Designing a nanobody against a peptidase A2 domain-containing protein

The target is a peptidase A2 domain-containing protein from unclassified Candidatus Peregrinibacteria.

Target sequence, possibly one domain of the protein: MIVFPYIEFLGLAEERVFRPMIPVTFKANGKIFKSYALIDSGADYSILPIEIAGKFKLDLASQPQYRILGAGGNSFTIYKSSVEIEHIIKKSGFREIKWKSIVFFAESGSTILLGQNGFLNRFKVILNGKNKEVEIAQ

Starting nanobody, numbered sequentially along the chain: QVQLVESGGGLVQAGDSLRLSCAASGRTFSIFEMGWFRQAPGKERERVASIEWMVGLTDYADSVKGRFTISRDNAKRTLYLQMNTLKPEDTAVYYCAAEDQYGDDYWGQGTQVTVSS

A model of the two together, with the target as the first chain:
Amino acid sequence: MIVFPYIEFLGLAEERVFRPMIPVTFKANGKIFKSYALIDSGADYSILPIEIAGKFKLDLASQPQYRILGAGGNSFTIYKSSVEIEHIIKKSGFREIKWKSIVFFAESGSTILLGQNGFLNRFKVILNGKNKEVEIAQ
Amino acid sequence: QVQLVESGGGLVQAGDSLRLSCAASGRTFSIFEMGWFRQAPGKERERVASIEWMVGLTDYADSVKGRFTISRDNAKRTLYLQMNTLKPEDTAVYYCAAEDQYGDDYWGQGTQVTVSS
Repeated sequence: MIVFPYIEFLGLAEERVFRPMIPVTFKANGKIFKSYALIDSGADYSILPIEIAGKFKLDLASQPQYRILGAGGNSFTIYKSSVEIEHIIKKSGFREIKWKSIVFFAESGSTILLGQNGFLNRFKVILNGKNKEVEIAQ
Repeated sequence: QVQLVESGGGLVQAGDSLRLSCAASGRTFSIFEMGWFRQAPGKERERVASIEWMVGLTDYADSVKGRFTISRDNAKRTLYLQMNTLKPEDTAVYYCAAEDQYGDDYWGQGTQVTVSS
């Protein structure tokens, strides 16, 4: 079981807040991109900023597009990825976790989300808010 | 596009301490992980310690655990290695290294650490 600490941020009143974000390597077309991703049980799919599709040289022009209605009536466009994106979670001293999944690229937002389809449905994931740790088992 | 400059090496006696520094400059905003490597004469380069830059997750080679401490100053983009209880077998050229978000590696020129009996 791999364990990662939550990431600390400053809250609105400059208090300490902690988010369940984990380091993930994404790979497609021989290109890699390393970043932290937020574990989001409220997301149906994993969502990456559309700029990452450009880094991977993915052609989204013929891919399905969807309008997603968010809270408050706002909407944004997402694009289904043209290929499965390889995901790699690793920590020294542990066997790496590696899988391929379709993701969606969003025109708005900078946060990478790991959602139900493509992540949470595949692994045992424990969000331990008291200890501020994410635990992941295959 | 990332330049790494080590300092703090030298000649010391067994049991002494040294602190290595590595200053990063250039396009440092994309650095994902940094670490210290060492290479003794006639040996392969080996990882000594690493630190993930965002959260500060650390990892150590077994041979240095409990004696060496890696740390960082995010504001200065500077990496440190505190080396305590030095042994002659710690004698090596120590290199600072960084990996960015795109998987590119950057290396410093190295700094010599020599530990005499």

All structures and binding effects described here are inferred by computation, and none has been observed in an experiment.

The first variant makes the replacements F32Q/D59H/Y102D in the nanobody and is less likely to bind, by the model. In the starting design, F32 in CDR1 rests against target K34, S35 and Y36, D59 in CDR2 hydrogen-bonds to target S92, and Y102 in CDR3 lies against target F33 and K55. The variant cannot be placed reliably, so its contacts are unknown. Exchanging two aromatic rings for polar groups probably costs packing, though no single replacement can be blamed. The starting nanobody remains the working design, on which the next variant is built.

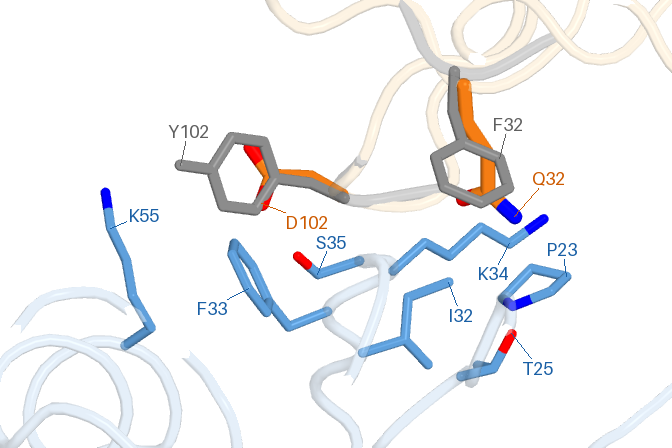
F32Q and Y102D laid onto the earlier design's pose near target F33, K34, S35 and K55, with old side chains gray, new ones orange and target residues blue. Here and below, any dashes link polar atoms that lie close in one sampled model; some don't hold up in repeat predictions, and the text doesn't count them.

D59W, on its own, is about as likely to bind as the working design, by the model. Tryptophan replaces the aspartate that bonds to target S92, and the resulting binding geometry is uncertain. The level outcome suggests that this hydrogen bond contributes little. D59 stays.

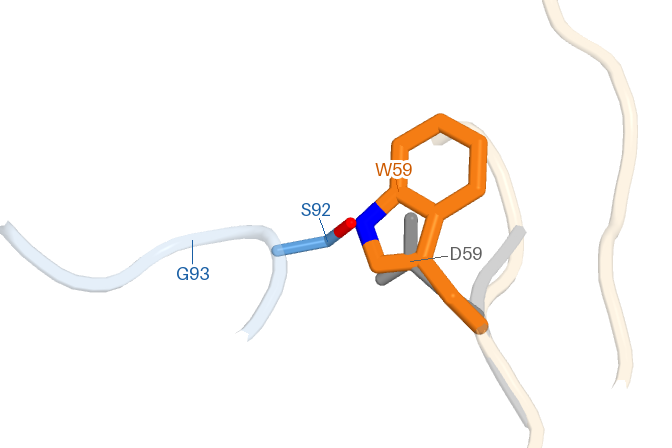
D59W beside target S92 and G93.

With L57W/D100T, the model finds binding more likely. L57 in CDR2 contacts target F4 and P5, and the broader tryptophan keeps these while reaching target P23 and Y36. Position 100 in CDR3 only grazes target K34, as either aspartate or threonine. Fuller coverage of a nonpolar patch is a plausible explanation, although the replacements are not tested separately. Both enter the working design.

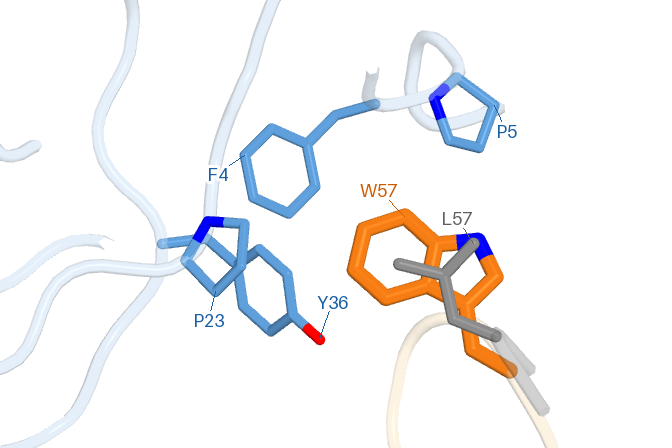
L57W with target F4, P5, P23 and Y36.

Y102M/G103P makes the nanobody far less likely to bind, by the model. It removes the CDR3 ring that lies against target F33 and K55, along with a glycine at the fringe of target I32. No dependable arrangement emerges for the variant. Methionine may be a poor substitute for a flat ring, or proline may forbid a backbone shape that glycine allows. Neither is kept.

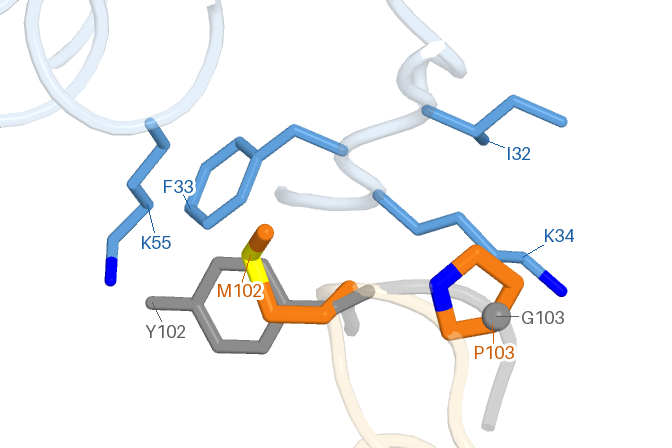
Y102M/G103P near target I32, F33, K34 and K55.

W57F/D59Y leaves the modelled likelihood of binding about the same. Where W57 covers target F4, P5, P23 and Y36, phenylalanine settles against P5 and I7. Y59 gives up the bond to target S92 and finds no lasting partner. A smaller aromatic ring at 57 thus seems tolerable in this pairing, and the S92 bond again looks dispensable. The working design retains W57 and D59.

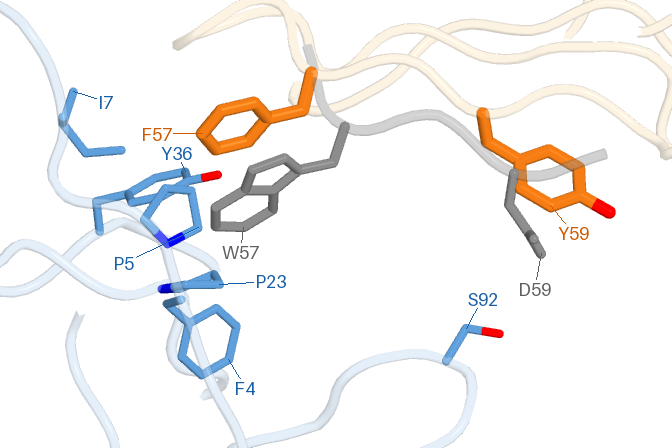
W57F/D59Y with target F4, P5, I7, P23, Y36 and S92.

The variant M54F/V55P/Q101I is more likely to bind, by the model. In CDR2, M54 contacts only target Y36, whereas phenylalanine also reaches I7 and F9. P55 meets target I7 and Y36, as valine does. In CDR3, I101 gives up glutamine's packing and side-chain hydrogen bond with target K34, but preserves the backbone-to-backbone bond to it and the contact with target F33. Binder W57 meanwhile loses target Y36. Wider nonpolar contact and a stiffer CDR2 may both help, but the credit belongs to the set, and all three are carried forward.

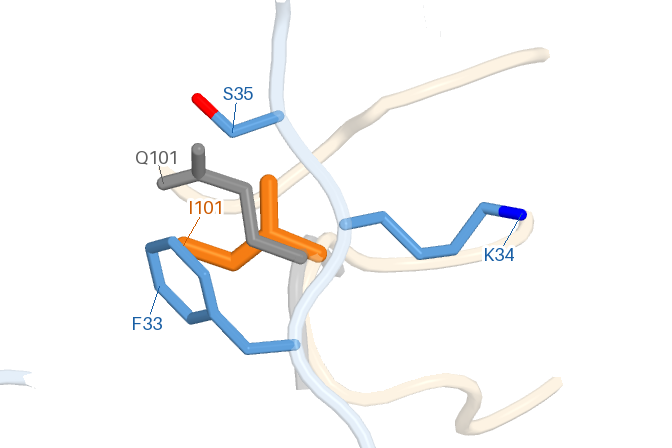
Q101I alongside target F33, K34 and S35.

By the model, F54K is less likely to bind. The phenylalanine ring lies against target I7, F9 and Y36, while lysine manages only a glancing contact with Y36. This single replacement suggests that the hydrophobic patch is better served by a ring than by a flexible, charged chain. F54 stays.

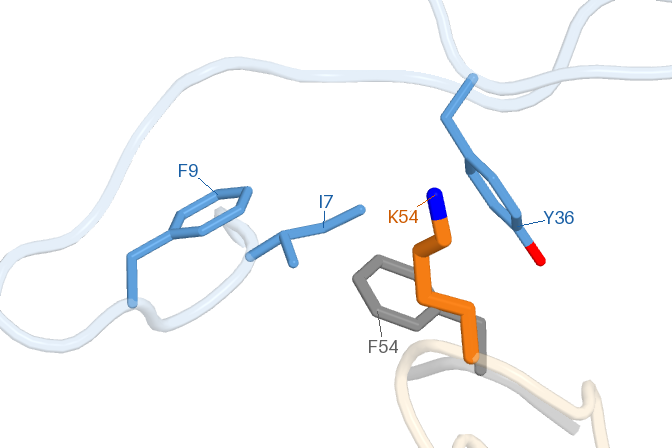
F54K with target I7, F9 and Y36.

Next comes E52L, which the model makes more likely to bind. Glutamate at this CDR2 position hydrogen-bonds to target Y36. Leucine merely brushes target P23 and Y36, but the backbone of binder F54 now gains a hydrogen bond to Y36. A carboxylate is costly to strip of water, so removing it from a largely nonpolar neighborhood may be worth more than the bond it makes. L52 joins the working design.

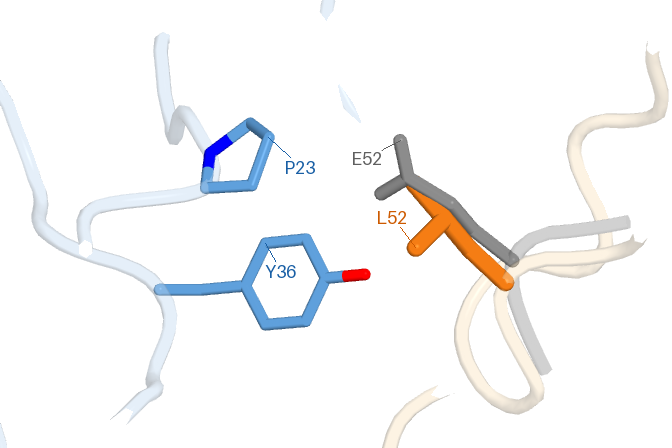
E52L next to target P23 and Y36.

L52T/P55V/Y102D is far less likely to bind, by the model. T52 stays marginally in touch with target Y36, and V55 retains target I7 and Y36. D102 trades tyrosine's packing against target F33 and K55 for a salt bridge to K55. Elsewhere, binder F54 loses target I7 and F9 and its backbone bond to Y36. The new charge pair apparently cannot repay the packing lost in both loops, and the variant is dropped.

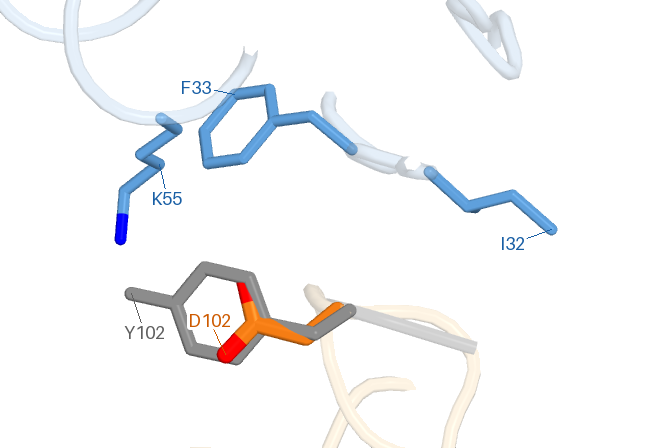
Y102D near target I32, F33 and K55.

Binding becomes far less likely in the model with W57A. In the working design, the tryptophan spans target F4, P5, I7 and P23, a surface that a methyl group is too small to cover. The variant has no trustworthy placement, but the result points to W57 as an anchor, and it is retained.

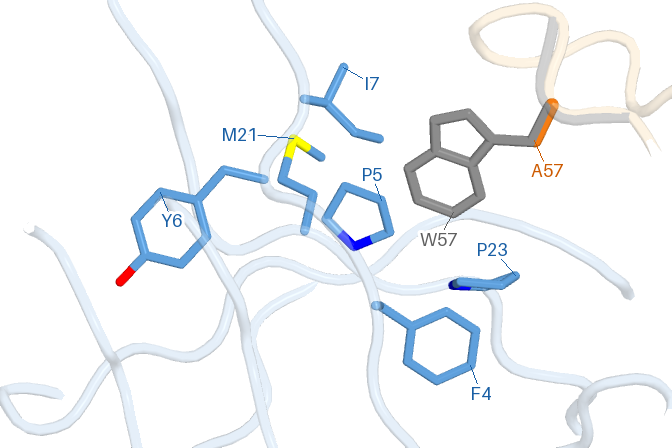
W57A laid onto the earlier design's pose, with target F4, P5, I7 and P23.

The model rates L52W/T100W far less likely to bind. W52 presses against target F4, P23 and Y36, much more contact than leucine makes, while W100 still only skims target K34. Binder F32 gains target P23, but F54 loses its backbone bond to target Y36 and I101 comes away from target F33. The added bulk may disturb the fit of neighboring residues, so more contact at one position need not improve the whole. Neither replacement is adopted.

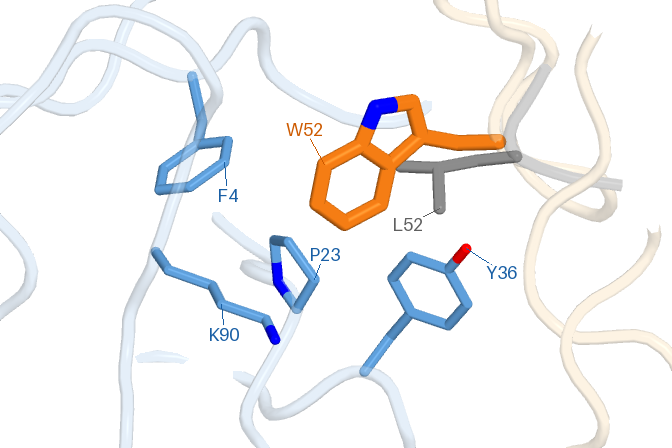
L52W among target F4, P23, Y36 and K90.

P55W gives a variant that is far less likely to bind, by the model. Proline sits against target I7 and Y36, and with tryptophan the complex is too uncertain to read. The large ring may not fit a site occupied so far by compact proline or valine, and the loop also loses proline's constraint. P55 stays.

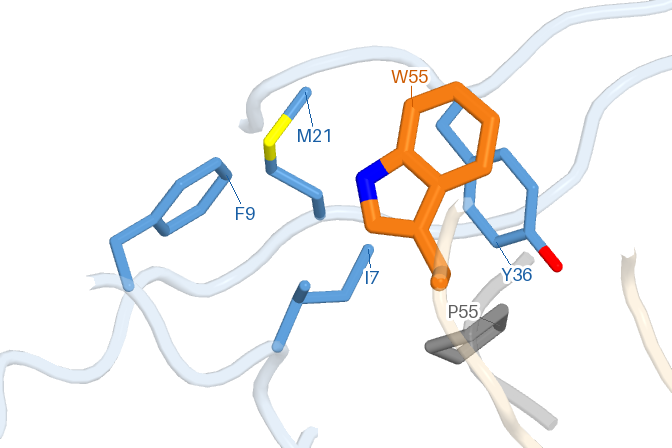
P55W with target I7, F9, M21 and Y36.

For F32Q/T100D, the model finds binding far less likely. The variant removes the ring lying along target K34, S35 and Y36 and restores a negative charge at the edge of K34. Its own contacts cannot be assigned. Both variants containing F32Q fare poorly, which suggests that the ring matters, but neither isolates it. The working design is unchanged.

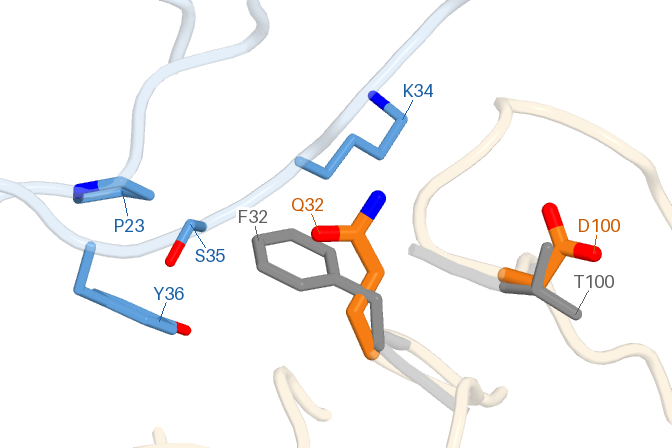
F32Q/T100D laid onto the earlier design's pose, near target P23, K34, S35 and Y36.

F54W/D59L is far less likely to bind, by the model, and is set aside. It replaces the phenylalanine fitted against target I7, F9 and Y36 and the aspartate bonded to target S92, and no clear binding geometry results. Since position 59 tolerates other replacements, an oversized ring at 54 is a reasonable suspect, though L59 may share the responsibility.

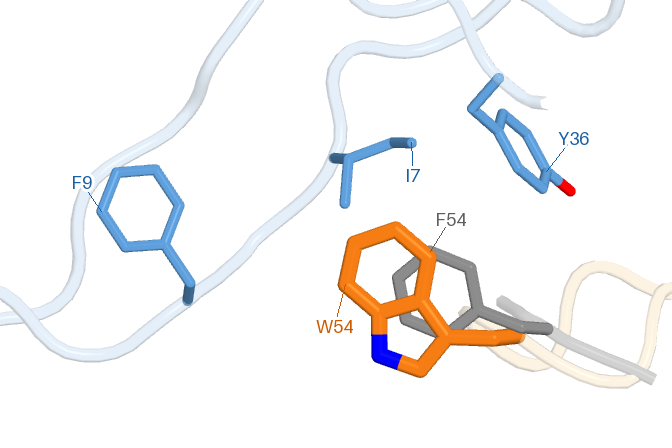
F54W beside target I7, F9 and Y36.

Taken alone, T100W makes binding less likely, by the model. Threonine lightly touches target K34, whereas tryptophan has no consistent target contact, and binder F54 loses its backbone bond to target Y36. The effect may be indirect, through loop shape. The drop is smaller than with L52W/T100W, suggesting that W52 adds a penalty in that pair. T100 stays.

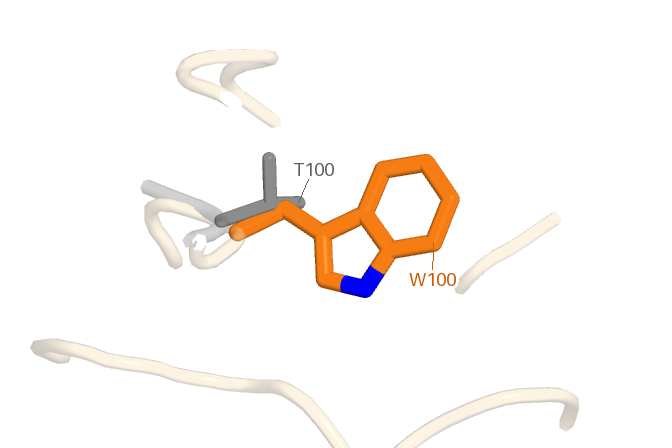
T100W, with no target residue close enough to be drawn.

With L52I/I101T, the nanobody is far less likely to bind in the model. L52 lies just within reach of target P23 and Y36, and I101 contacts target F33 while pairing with the backbone of K34. The variant cannot be positioned with confidence. Threonine offers less nonpolar surface, and isoleucine branches closer to the backbone than leucine, so either change could spoil the fit. Both are discarded.

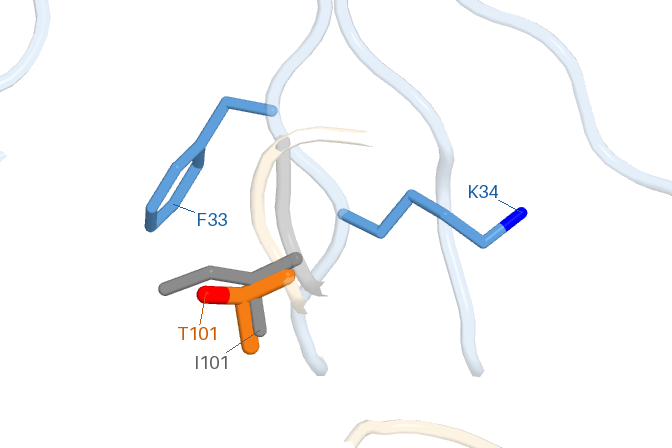
I101T next to target F33 and K34.

G103D is about as likely to bind as the working design, by the model. Glycine has only slight contact with target I32 and K34, while aspartate rests against both and forms a salt bridge with K34. Binder F54 loses its backbone bond to target Y36. The gains and losses may cancel, or the salt bridge may be worth little in competition with water. G103 is retained.

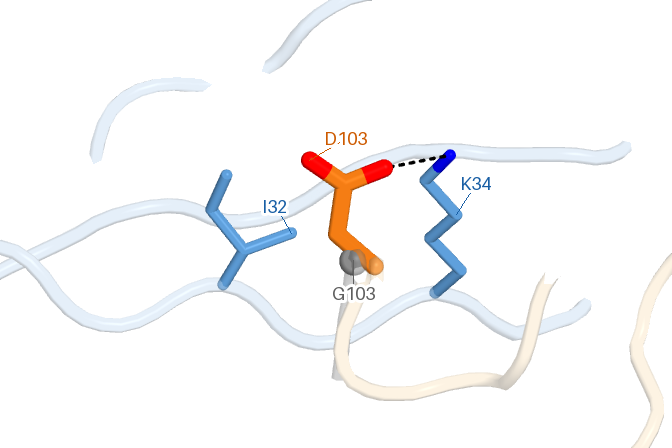
G103D with target I32 and K34.

The model makes W57K far less likely to bind. Lysine replaces the ring covering target F4, P5, I7 and P23, leaving no reliable picture of the complex. Together with the alanine and phenylalanine variants, this suggests that the patch favors a broad nonpolar face, which a long charged chain cannot supply. W57 stays.

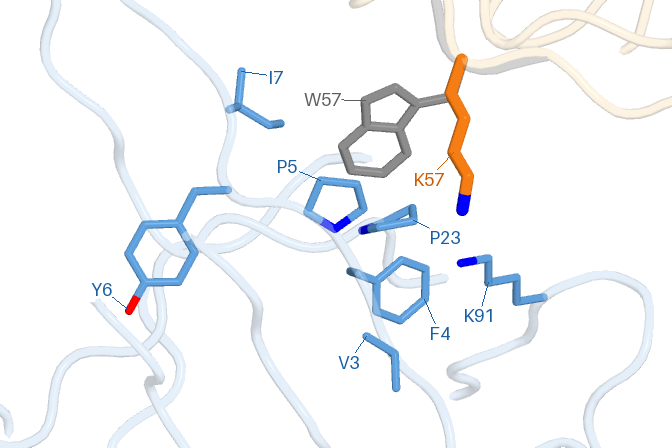
W57K laid onto the earlier design's pose, with target F4, P5, I7 and P23.

The best design overall carries E52L/M54F/V55P/L57W/D100T/Q101I. By the model, it is far more likely to bind than the starting nanobody, and its interface is predicted with confidence.

Final sequence: QVQLVESGGGLVQAGDSLRLSCAASGRTFSIFEMGWFRQAPGKERERVASILWFPGWTDYADSVKGRFTISRDNAKRTLYLQMNTLKPEDTAVYYCAAETIYGDDYWGQGTQVTVSS

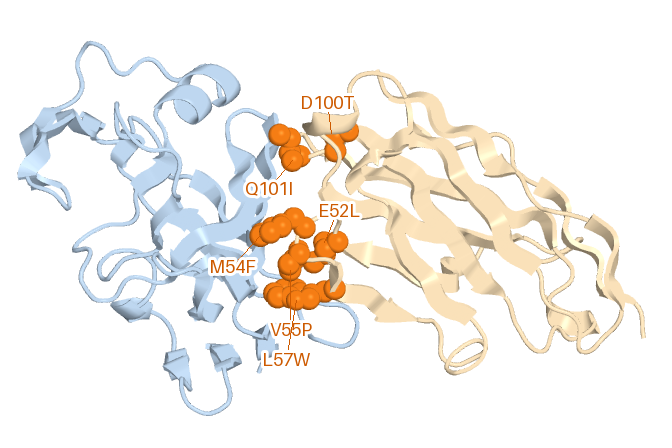
The whole final complex, with the target pale blue, the binder pale orange and side chains that differ from the start as orange spheres.

Against this target, the predictions favor a nonpolar CDR2 fitted to target F4, P5, I7, F9, P23 and Y36. Single replacements give the clearest support to an aromatic residue at binder position 57, with tryptophan the best supported, phenylalanine at 54, compact proline at 55, and leucine in preference to glutamate at 52.

Along target F33 to Y36 and at nearby K55, the favored design presents aromatic F32, hydrophobic I101 with its backbone bond to target K34, and aromatic Y102. The evidence for these comes only from combined replacements. Binder E99 forms a salt bridge with target K34 in both the starting and final designs but is never varied. Binder position 59 appears fairly tolerant, and 103 accepts aspartate without benefit.

The predictions disfavor lysine at binder positions 54 and 57, alanine at 57, and tryptophan at 55 or 100, and probably at 52 and 54 too. Neither variant with a new salt bridge improves predicted binding. What the predictions favor is nonpolar side chains sized to each site, which leave their neighbors' contacts largely intact.